The binder, a nanobody, covered two neighbouring features of a SpoIIAA-like protein from Stigmatella: its N-terminal strand and a helical face rich in charged side chains. All structures and binding changes here came from a computer model evaluating predicted interfaces, and none was measured.

Target: MERQFGQHTIAFEAPDIVRFVFRGDIEPKDQQGMHDFVEELHARHGLLYLLGDLRLGTGLSPETRKRLGHAPTHVPYKAMVFFGASFSMRTLFNMLNRAYVLMSRTTVSTVFVETEQEAREWISQQRALPPSG

Starting nanobody: EVQLVESGGGLVQAGGSLRLSCAASGRTSNIFIMGWFRQAPGKERTFVARILWLSGSTYYADSVKGRFTISRDNAKNTVYLQMNSLKPEDTAIYYCAAVDLDGVDSEYDYWGQGTQVTVSS

In silico complex, binder last:
Amino acid sequence: MERQFGQHTIAFEAPDIVRFVFRGDIEPKDQQGMHDFVEELHARHGLLYLLGDLRLGTGLSPETRKRLGHAPTHVPYKAMVFFGASFSMRTLFNMLNRAYVLMSRTTVSTVFVETEQEAREWISQQRALPPSG
Amino acid sequence: EVQLVESGGGLVQAGGSLRLSCAASGRTSNIFIMGWFRQAPGKERTFVARILWLSGSTYYADSVKGRFTISRDNAKNTVYLQMNSLKPEDTAIYYCAAVDLDGVDSEYDYWGQGTQVTVSS
Repeated sequence: MERQFGQHTIAFEAPDIVRFVFRGDIEPKDQQGMHDFVEELHARHGLLYLLGDLRLGTGLSPETRKRLGHAPTHVPYKAMVFFGASFSMRTLFNMLNRAYVLMSRTTVSTVFVETEQEAREWISQQRALPPSG
Repeated sequence: EVQLVESGGGLVQAGGSLRLSCAASGRTSNIFIMGWFRQAPGKERTFVARILWLSGSTYYADSVKGRFTISRDNAKNTVYLQMNSLKPEDTAIYYCAAVDLDGVDSEYDYWGQGTQVTVSS
């Protein structure tokens, strides 16, 4: 299943991957829709791997950044893997992910790799590991 | 594909309460969001409340916060709108609507025929 939010796309890949494709800036309505969709997918399928394609992403609009300060994240991920990030996007998403980890009180791996194949190999390796407590 | 049937509308005095129901049938396994909208005479349809179908997260228009509560019963494929402290301004046709998991936009894909709520002073 797949859903578009502005220029961005989220596809669910069974059993537990959500694949984000970011294109341009994330606007407030895009962020809310994407969050709601993932929250519903989590309720249906449990914890998810986030597989993020940042090759065409450019960041967050100023209005979207204001919203991050007011909303706690509620969607638990097993791990988050991003590929194709520019230096600026990697810096931004590192900061966002550190805030997410601190606020969620959970340990969630966040990894940046260069290609989709590398991201999928990393997820495959995580699935082979015993659960970390 | 999905059919929505509202019930529970009627006439009530200001300060009173009503509970609306919306029963969903058809291909209900792909429902993402259930929501309520209302349309006062001569005005545009406006958002009231919505609930994420399985997670249960809710969101309300400012004009109804604290007075209205949306809930659902997944076993019956039914969503409810409990309306308390009703005001004459709440008089409208209330529509149930639903969003499918598959899609391109955030627009509501399915609509009921509506149920009239009239609040007298």

Numbering runs sequentially along each chain, with no antibody scheme, and edited positions always belong to the binder. At the outset, CDR1 and CDR2 lay mainly against the helix, while CDR3 reached the strand. Each variant was made from the current lead, initially the starting nanobody, and compared with it.

The first variant combined N to R at position 30, D to N at position 102 and D to L at position 105. N30 had no steady contact, D102 grazed the target's strand, and D105 made a backbone hydrogen bond to target R3. The calculation strongly disfavored the set. No reliable pose emerged, so contacts could not explain why.

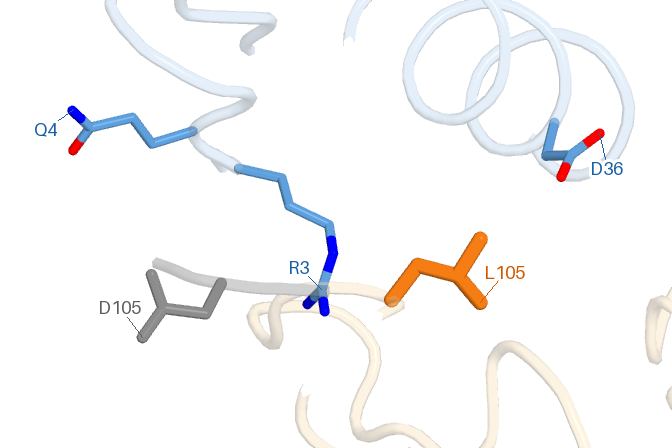
D to L at position 105 is overlaid on the earlier pose near target R3, Q4 and D36, with the old side chain gray, the new one orange and target residues blue. In every panel, a dashed line is a polar contact in that particular model; the text goes by what most predictions agree on, which may be fewer bonds.

Next came F to E at position 32, L to Q at position 52 and D to L at position 105. F32 rested against target R3, D36, F37 and E40, L52 against D36 and E39, and D105 bonded to R3. These edits were predicted to be highly deleterious, and the binder could not be placed with confidence. Putting glutamate beside an acidic helix may have contributed.

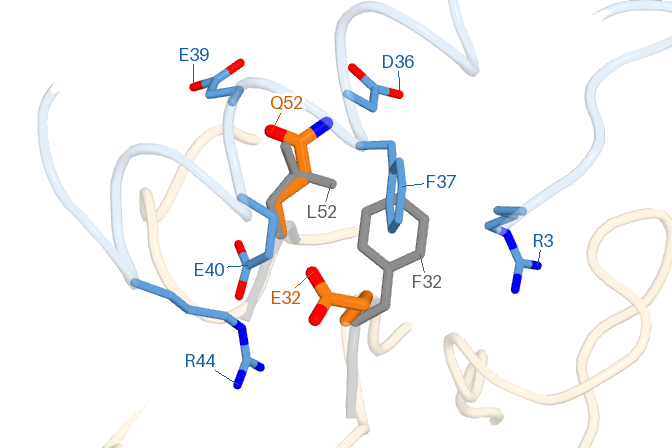
F to E at position 32 and L to Q at position 52 are overlaid on the earlier pose near target D36, F37, E39 and E40.

L to I at position 54 changed a CDR2 residue that touched target A43 and R44 and made a backbone hydrogen bond to E40. It was predicted to stabilize the complex, and this variant became the current lead. Isoleucine kept those contacts and also packed against E40, although binder L101 lost contact with target F37. Branching closer to the backbone probably fitted this patch of helix better.

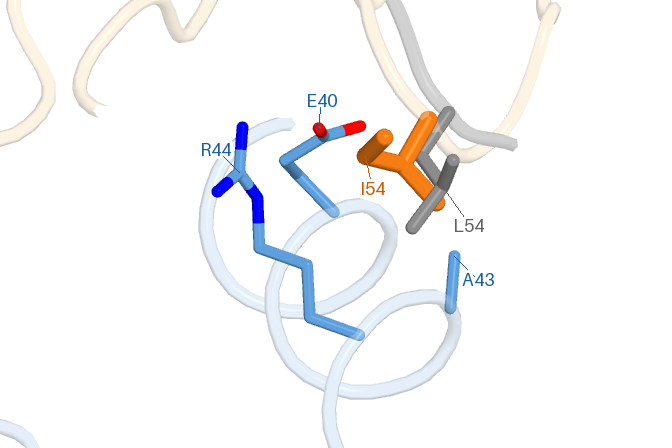
L to I at position 54 is shown with target E40, A43 and R44.

The following variant carried N to R at position 30, I to L at position 54 and D to E at position 100. N30 lacked a steady partner, I54 lay on the helix, and D100 made a backbone hydrogen bond to target R3. The combination was expected to hurt badly and gave no dependable pose. It undid the isoleucine edit, but the other two edits' shares were unknown.

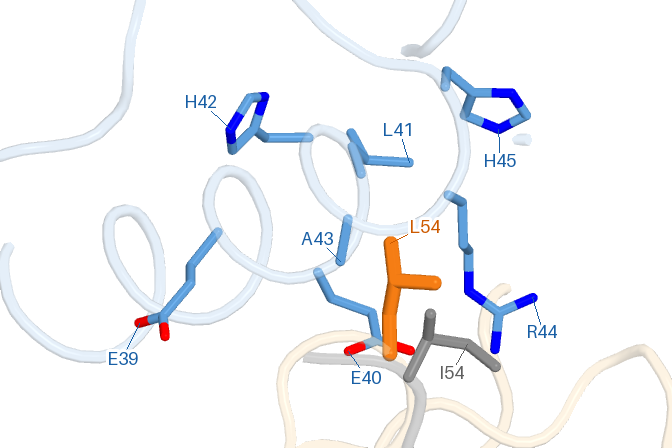
I to L at position 54 is overlaid on the earlier pose beside target E39 through H45.

I to L at position 54 was then joined by D to N at position 102 and V to K at position 104. I54 touched target E40, A43 and R44, D102 engaged M1, E2 and R3, and V104 leaned on Q4. This variant was inferior by the score. N102 preserved its contacts, but L54 stopped packing against E40 and K104 only skimmed the strand. That looser fit may have outweighed a new backbone hydrogen bond from binder W53 to target E40.

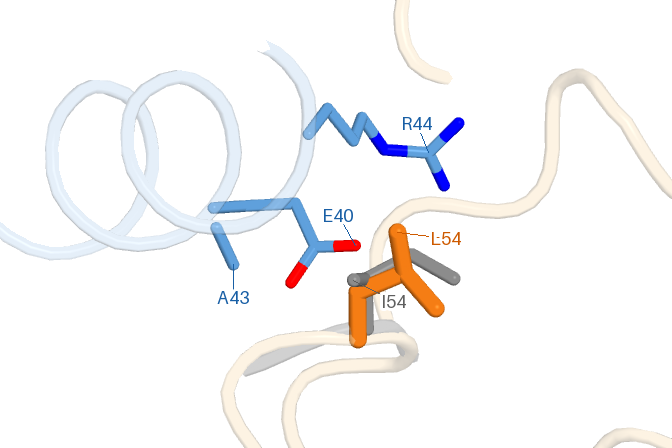
I to L at position 54 appears beside target E40, A43 and R44.

Another variant made F to V at position 32, G to E at position 103 and D to L at position 105. F32 spanned helix and strand, G103 paired its backbone with target E2 and Q4, and D105 bonded to target R3, Q4 and G6 near the like-charged D30. The set was predicted to destabilize the complex severely, leaving its arrangement uncertain. Lost aromatic packing and disturbed strand pairing were both plausible causes.

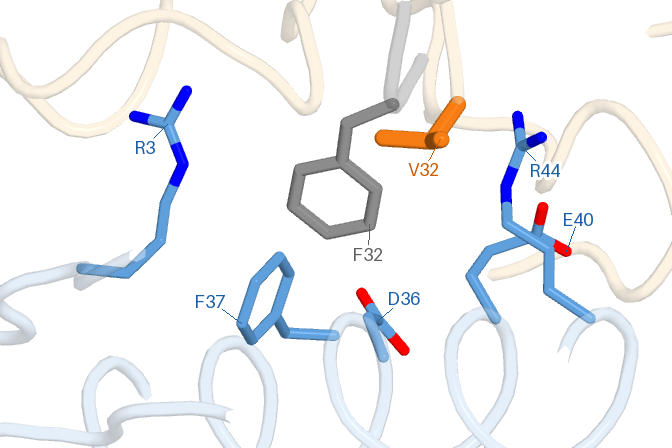
F to V at position 32 is shown among target R3, D36, F37 and E40.

F to Q at position 32 was tried with R to N at position 50 and D to Y at position 102. F32 touched target F37 and its neighbours, R50 formed a salt bridge with target D36, and D102 held the strand's first residues. The calculation heavily disfavored this variant and found no convincing pose. Removing an aromatic ring and a charge pair together probably weakened the hold on the helix.

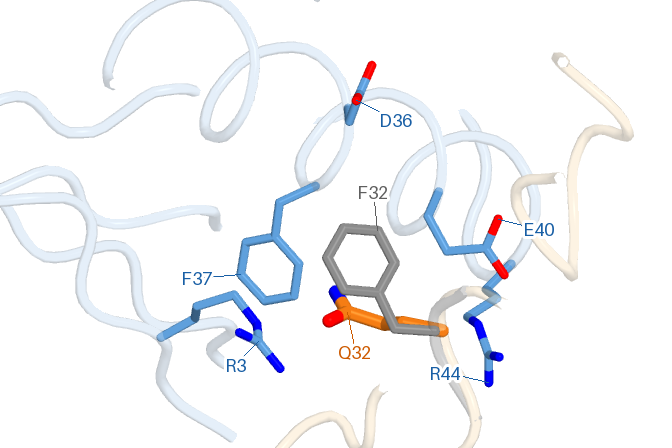
F to Q at position 32 is overlaid on the earlier pose near target R3, D36, F37 and E40.

Then came I to Y at position 54, D to Q at position 102 and G to P at position 103. I54 sat on the helix, while D102 and G103 hydrogen-bonded to the strand. These edits were expected to hurt. The binder adopted a different pose, with Y54 grazing target Q125, P103 grazing target S109 and Q102 lacking a steady partner. Proline has no backbone NH to donate, which may have undermined the original pairing.

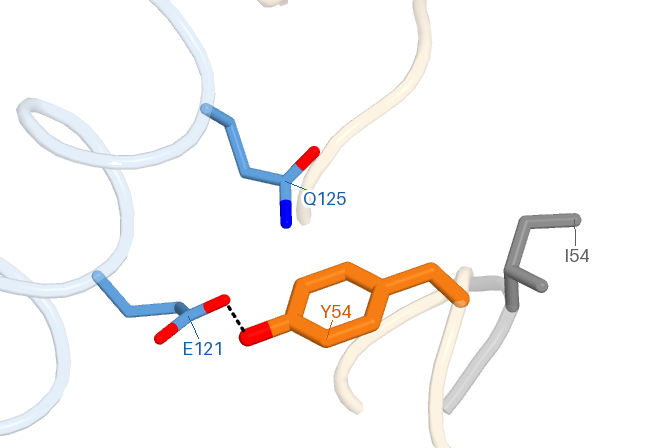
I to Y at position 54 is shown near target E121 and Q125, with the old binder overlaid on the variant's pose.

V to Q at position 99 was combined with D to N at position 102 and V to K at position 104. V99 hardly reached target R3, D102 engaged M1, E2 and R3, and V104 touched Q4. The variant was superior by the score and became the current lead, retaining I54. Q99 hydrogen-bonded to R3, N102 kept M1 and E2 but lost R3, and K104 added a backbone bond to R3 while touching Q4. The edits at 102 and 104 had earlier appeared in an inferior variant, so gaining Q99, keeping I54, or both likely made the difference.

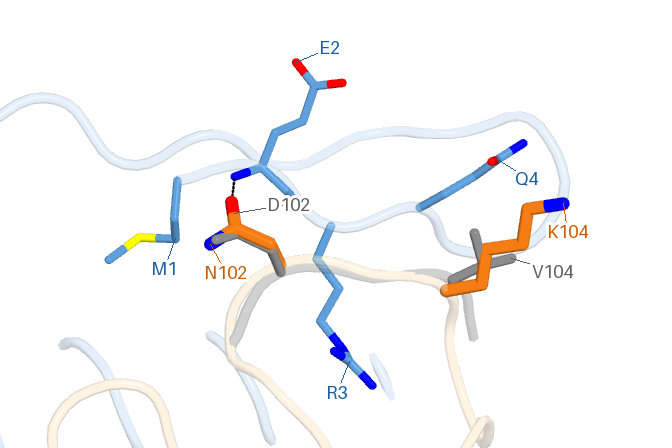
D to N at position 102 and V to K at position 104 are shown along target M1 through Q4.

W to N at position 53 replaced a residue that only brushed target E40 and R44. It was predicted to be strongly deleterious. N53 gained a backbone bond to E40, and binder D109 a salt bridge to target R3, but binder F32, L101 and K104 lost contacts with target D36, R44 and R3, respectively. The tryptophan may have supported the surrounding loops.

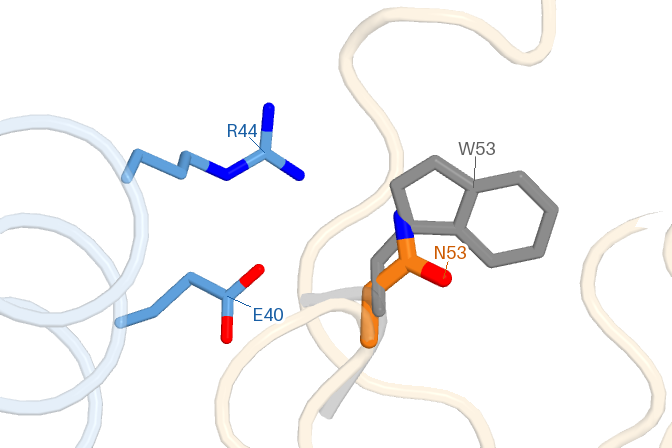
W to N at position 53 appears with target E40 and R44.

G to S at position 103 added a side chain where the backbone paired with target E2 and Q4. The calculation strongly disfavored it. Serine lost that pairing and merely skimmed the strand, suggesting that the geometry needed glycine's small size or unusual backbone freedom.

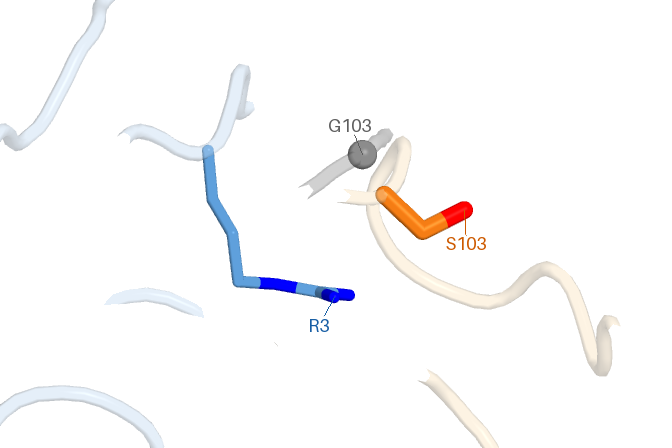
G to S at position 103 is shown beside target R3.

K to L at position 104 altered the residue touching target Q4 and bonding through its backbone to R3. This was expected to hurt considerably. Leucine made only glancing contact with either, perhaps because a branched, nonpolar side chain suited this polar strand less well than flexible lysine.

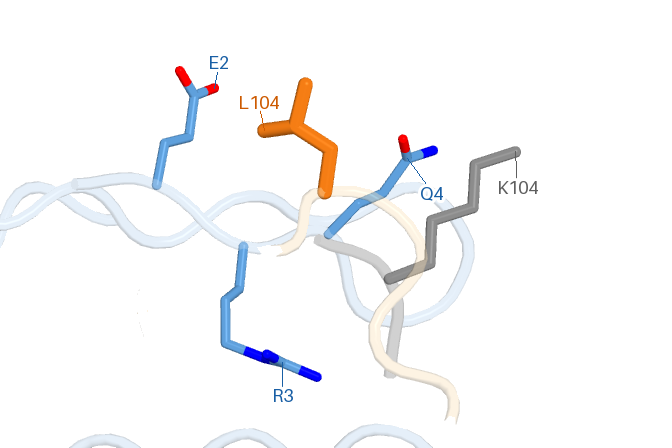
K to L at position 104 appears alongside target E2, R3 and Q4.

L to K at position 52 put a positive charge where leucine lay against target D36 and E39. The variant was far inferior by the score, with no trustworthy pose. Although the neighbours were acidic, leucine's shape apparently mattered more than a potential charge pair.

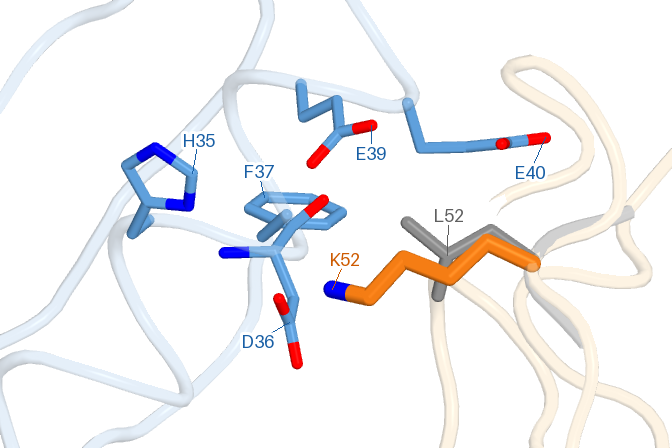
L to K at position 52 is overlaid on the earlier pose near target D36, E39 and E40.

D to A at position 105 trimmed a residue that now paired its backbone with target Q4 and touched F5. It was predicted to destabilize the complex greatly. Alanine kept both contacts, while binder G103 lost its pairing with Q4 and binder Y59 gained a hydrogen bond to target D36. Aspartate may have helped shape the loop, but the contacts hardly explained so large a penalty.

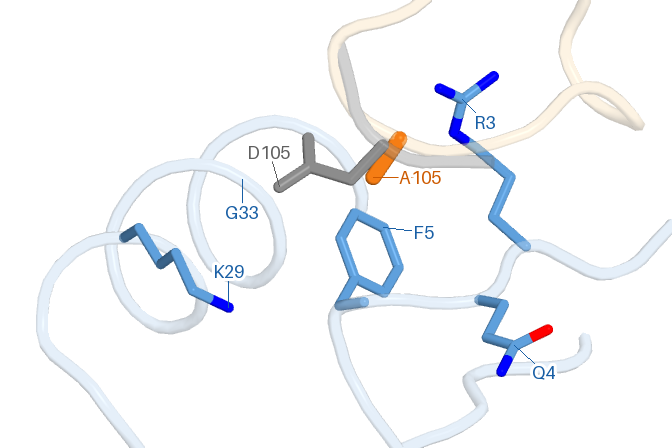
D to A at position 105 is shown with target R3, Q4, F5, K29 and G33.

A further variant carried S to T at position 55, D to R at position 100 and L to W at position 101. S55 bonded to target E39 and E40, D100 bonded to R3, and L101 touched M1 and R44. The set was predicted to be highly deleterious. R100 kept its backbone bond and W101 reached target M1, F37, E40 and L41, but T55 lost E39 and binder I31 lost its bond to R44. The bulky ring, or arginine near target R3, may have unsettled the interface.

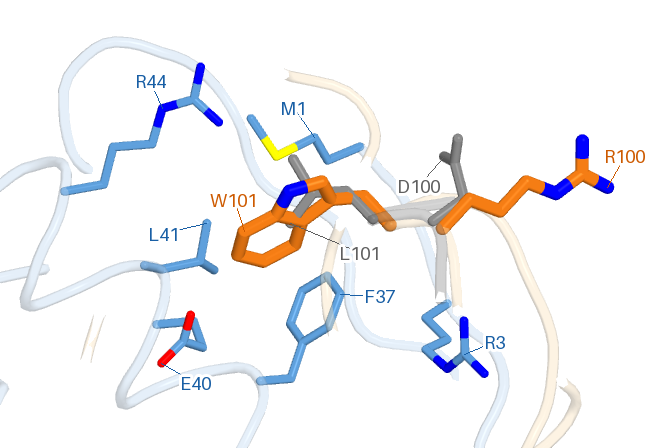
L to W at position 101 and D to R at position 100 appear among target M1, R3, F37, E40, L41 and R44.

L to I at position 52 moved the branch point of the side chain resting on target D36 and E39. The calculation strongly disfavored it and could not settle on a pose. As with lysine, the likely problem was shape, even though this same swap had been favored at position 54.

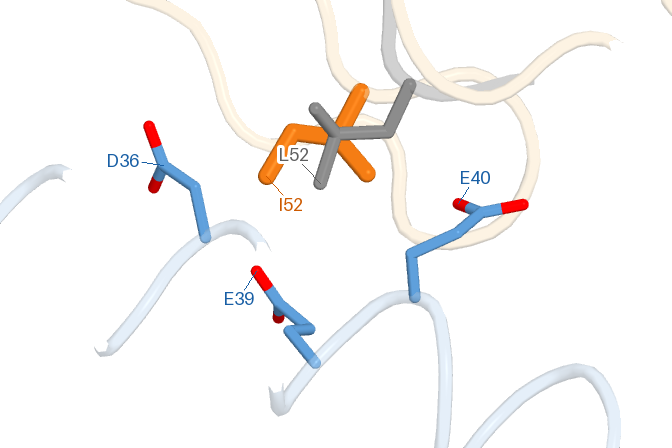
L to I at position 52 is overlaid on the earlier pose beside target D36, E39 and E40.

I to L at position 54 was combined with N to D at position 102 and K to P at position 104. I54 lay on the helix, N102 engaged target M1 and E2, and K104 engaged R3 and Q4. The variant was far inferior by the score. L54 lost packing against E40, D102 kept only M1, P104 had no steady contact, and binder G103 and D105 both lost their pairing with Q4. Proline plausibly distorted this stretch, though its effect was not isolated.

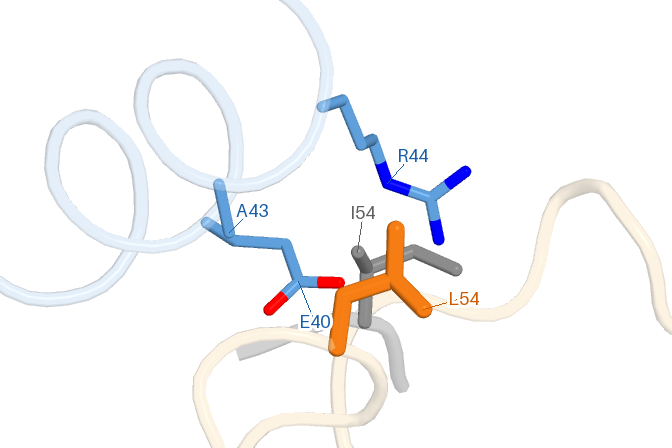
I to L at position 54 is drawn against target E40, A43 and R44.

The best design overall therefore carried L to I at position 54, V to Q at position 99, D to N at position 102 and V to K at position 104. It was far superior to the start by the score, and its interface was predicted with confidence.

Final nanobody: EVQLVESGGGLVQAGGSLRLSCAASGRTSNIFIMGWFRQAPGKERTFVARILWISGSTYYADSVKGRFTISRDNAKNTVYLQMNSLKPEDTAIYYCAAQDLNGKDSEYDYWGQGTQVTVSS

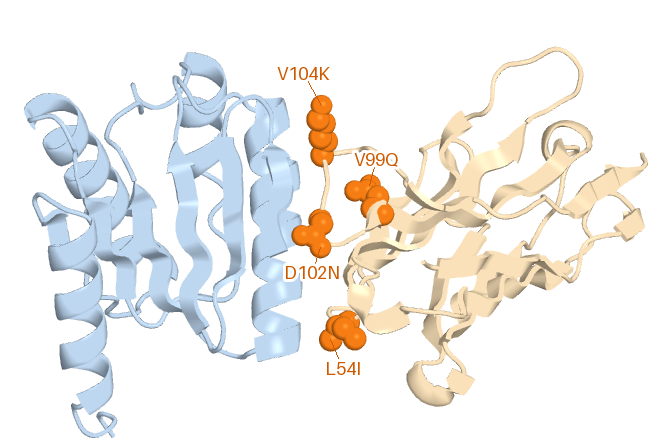
The whole final complex shows the target in pale blue and the binder in pale orange, with side chains that differ from the start as orange spheres.

Against this target's helix, the predictions favored closely fitting nonpolar side chains on the binder: phenylalanine at 32, leucine at 52 and isoleucine at 54. Binder R50 and S55 supplied polar partners for target D36 and E39, although they, like F32, were never edited alone. Along the target's strand, the predictions favored a CDR3 able to pair backbone to backbone, with glycine at 103, lysine at 104 and aspartate at 105, accompanied by the amides Q99 and N102. They argued against proline in that stretch, a side chain at 103, trading L52 for a charge or a different branch, and removing W53 just because it made little direct contact.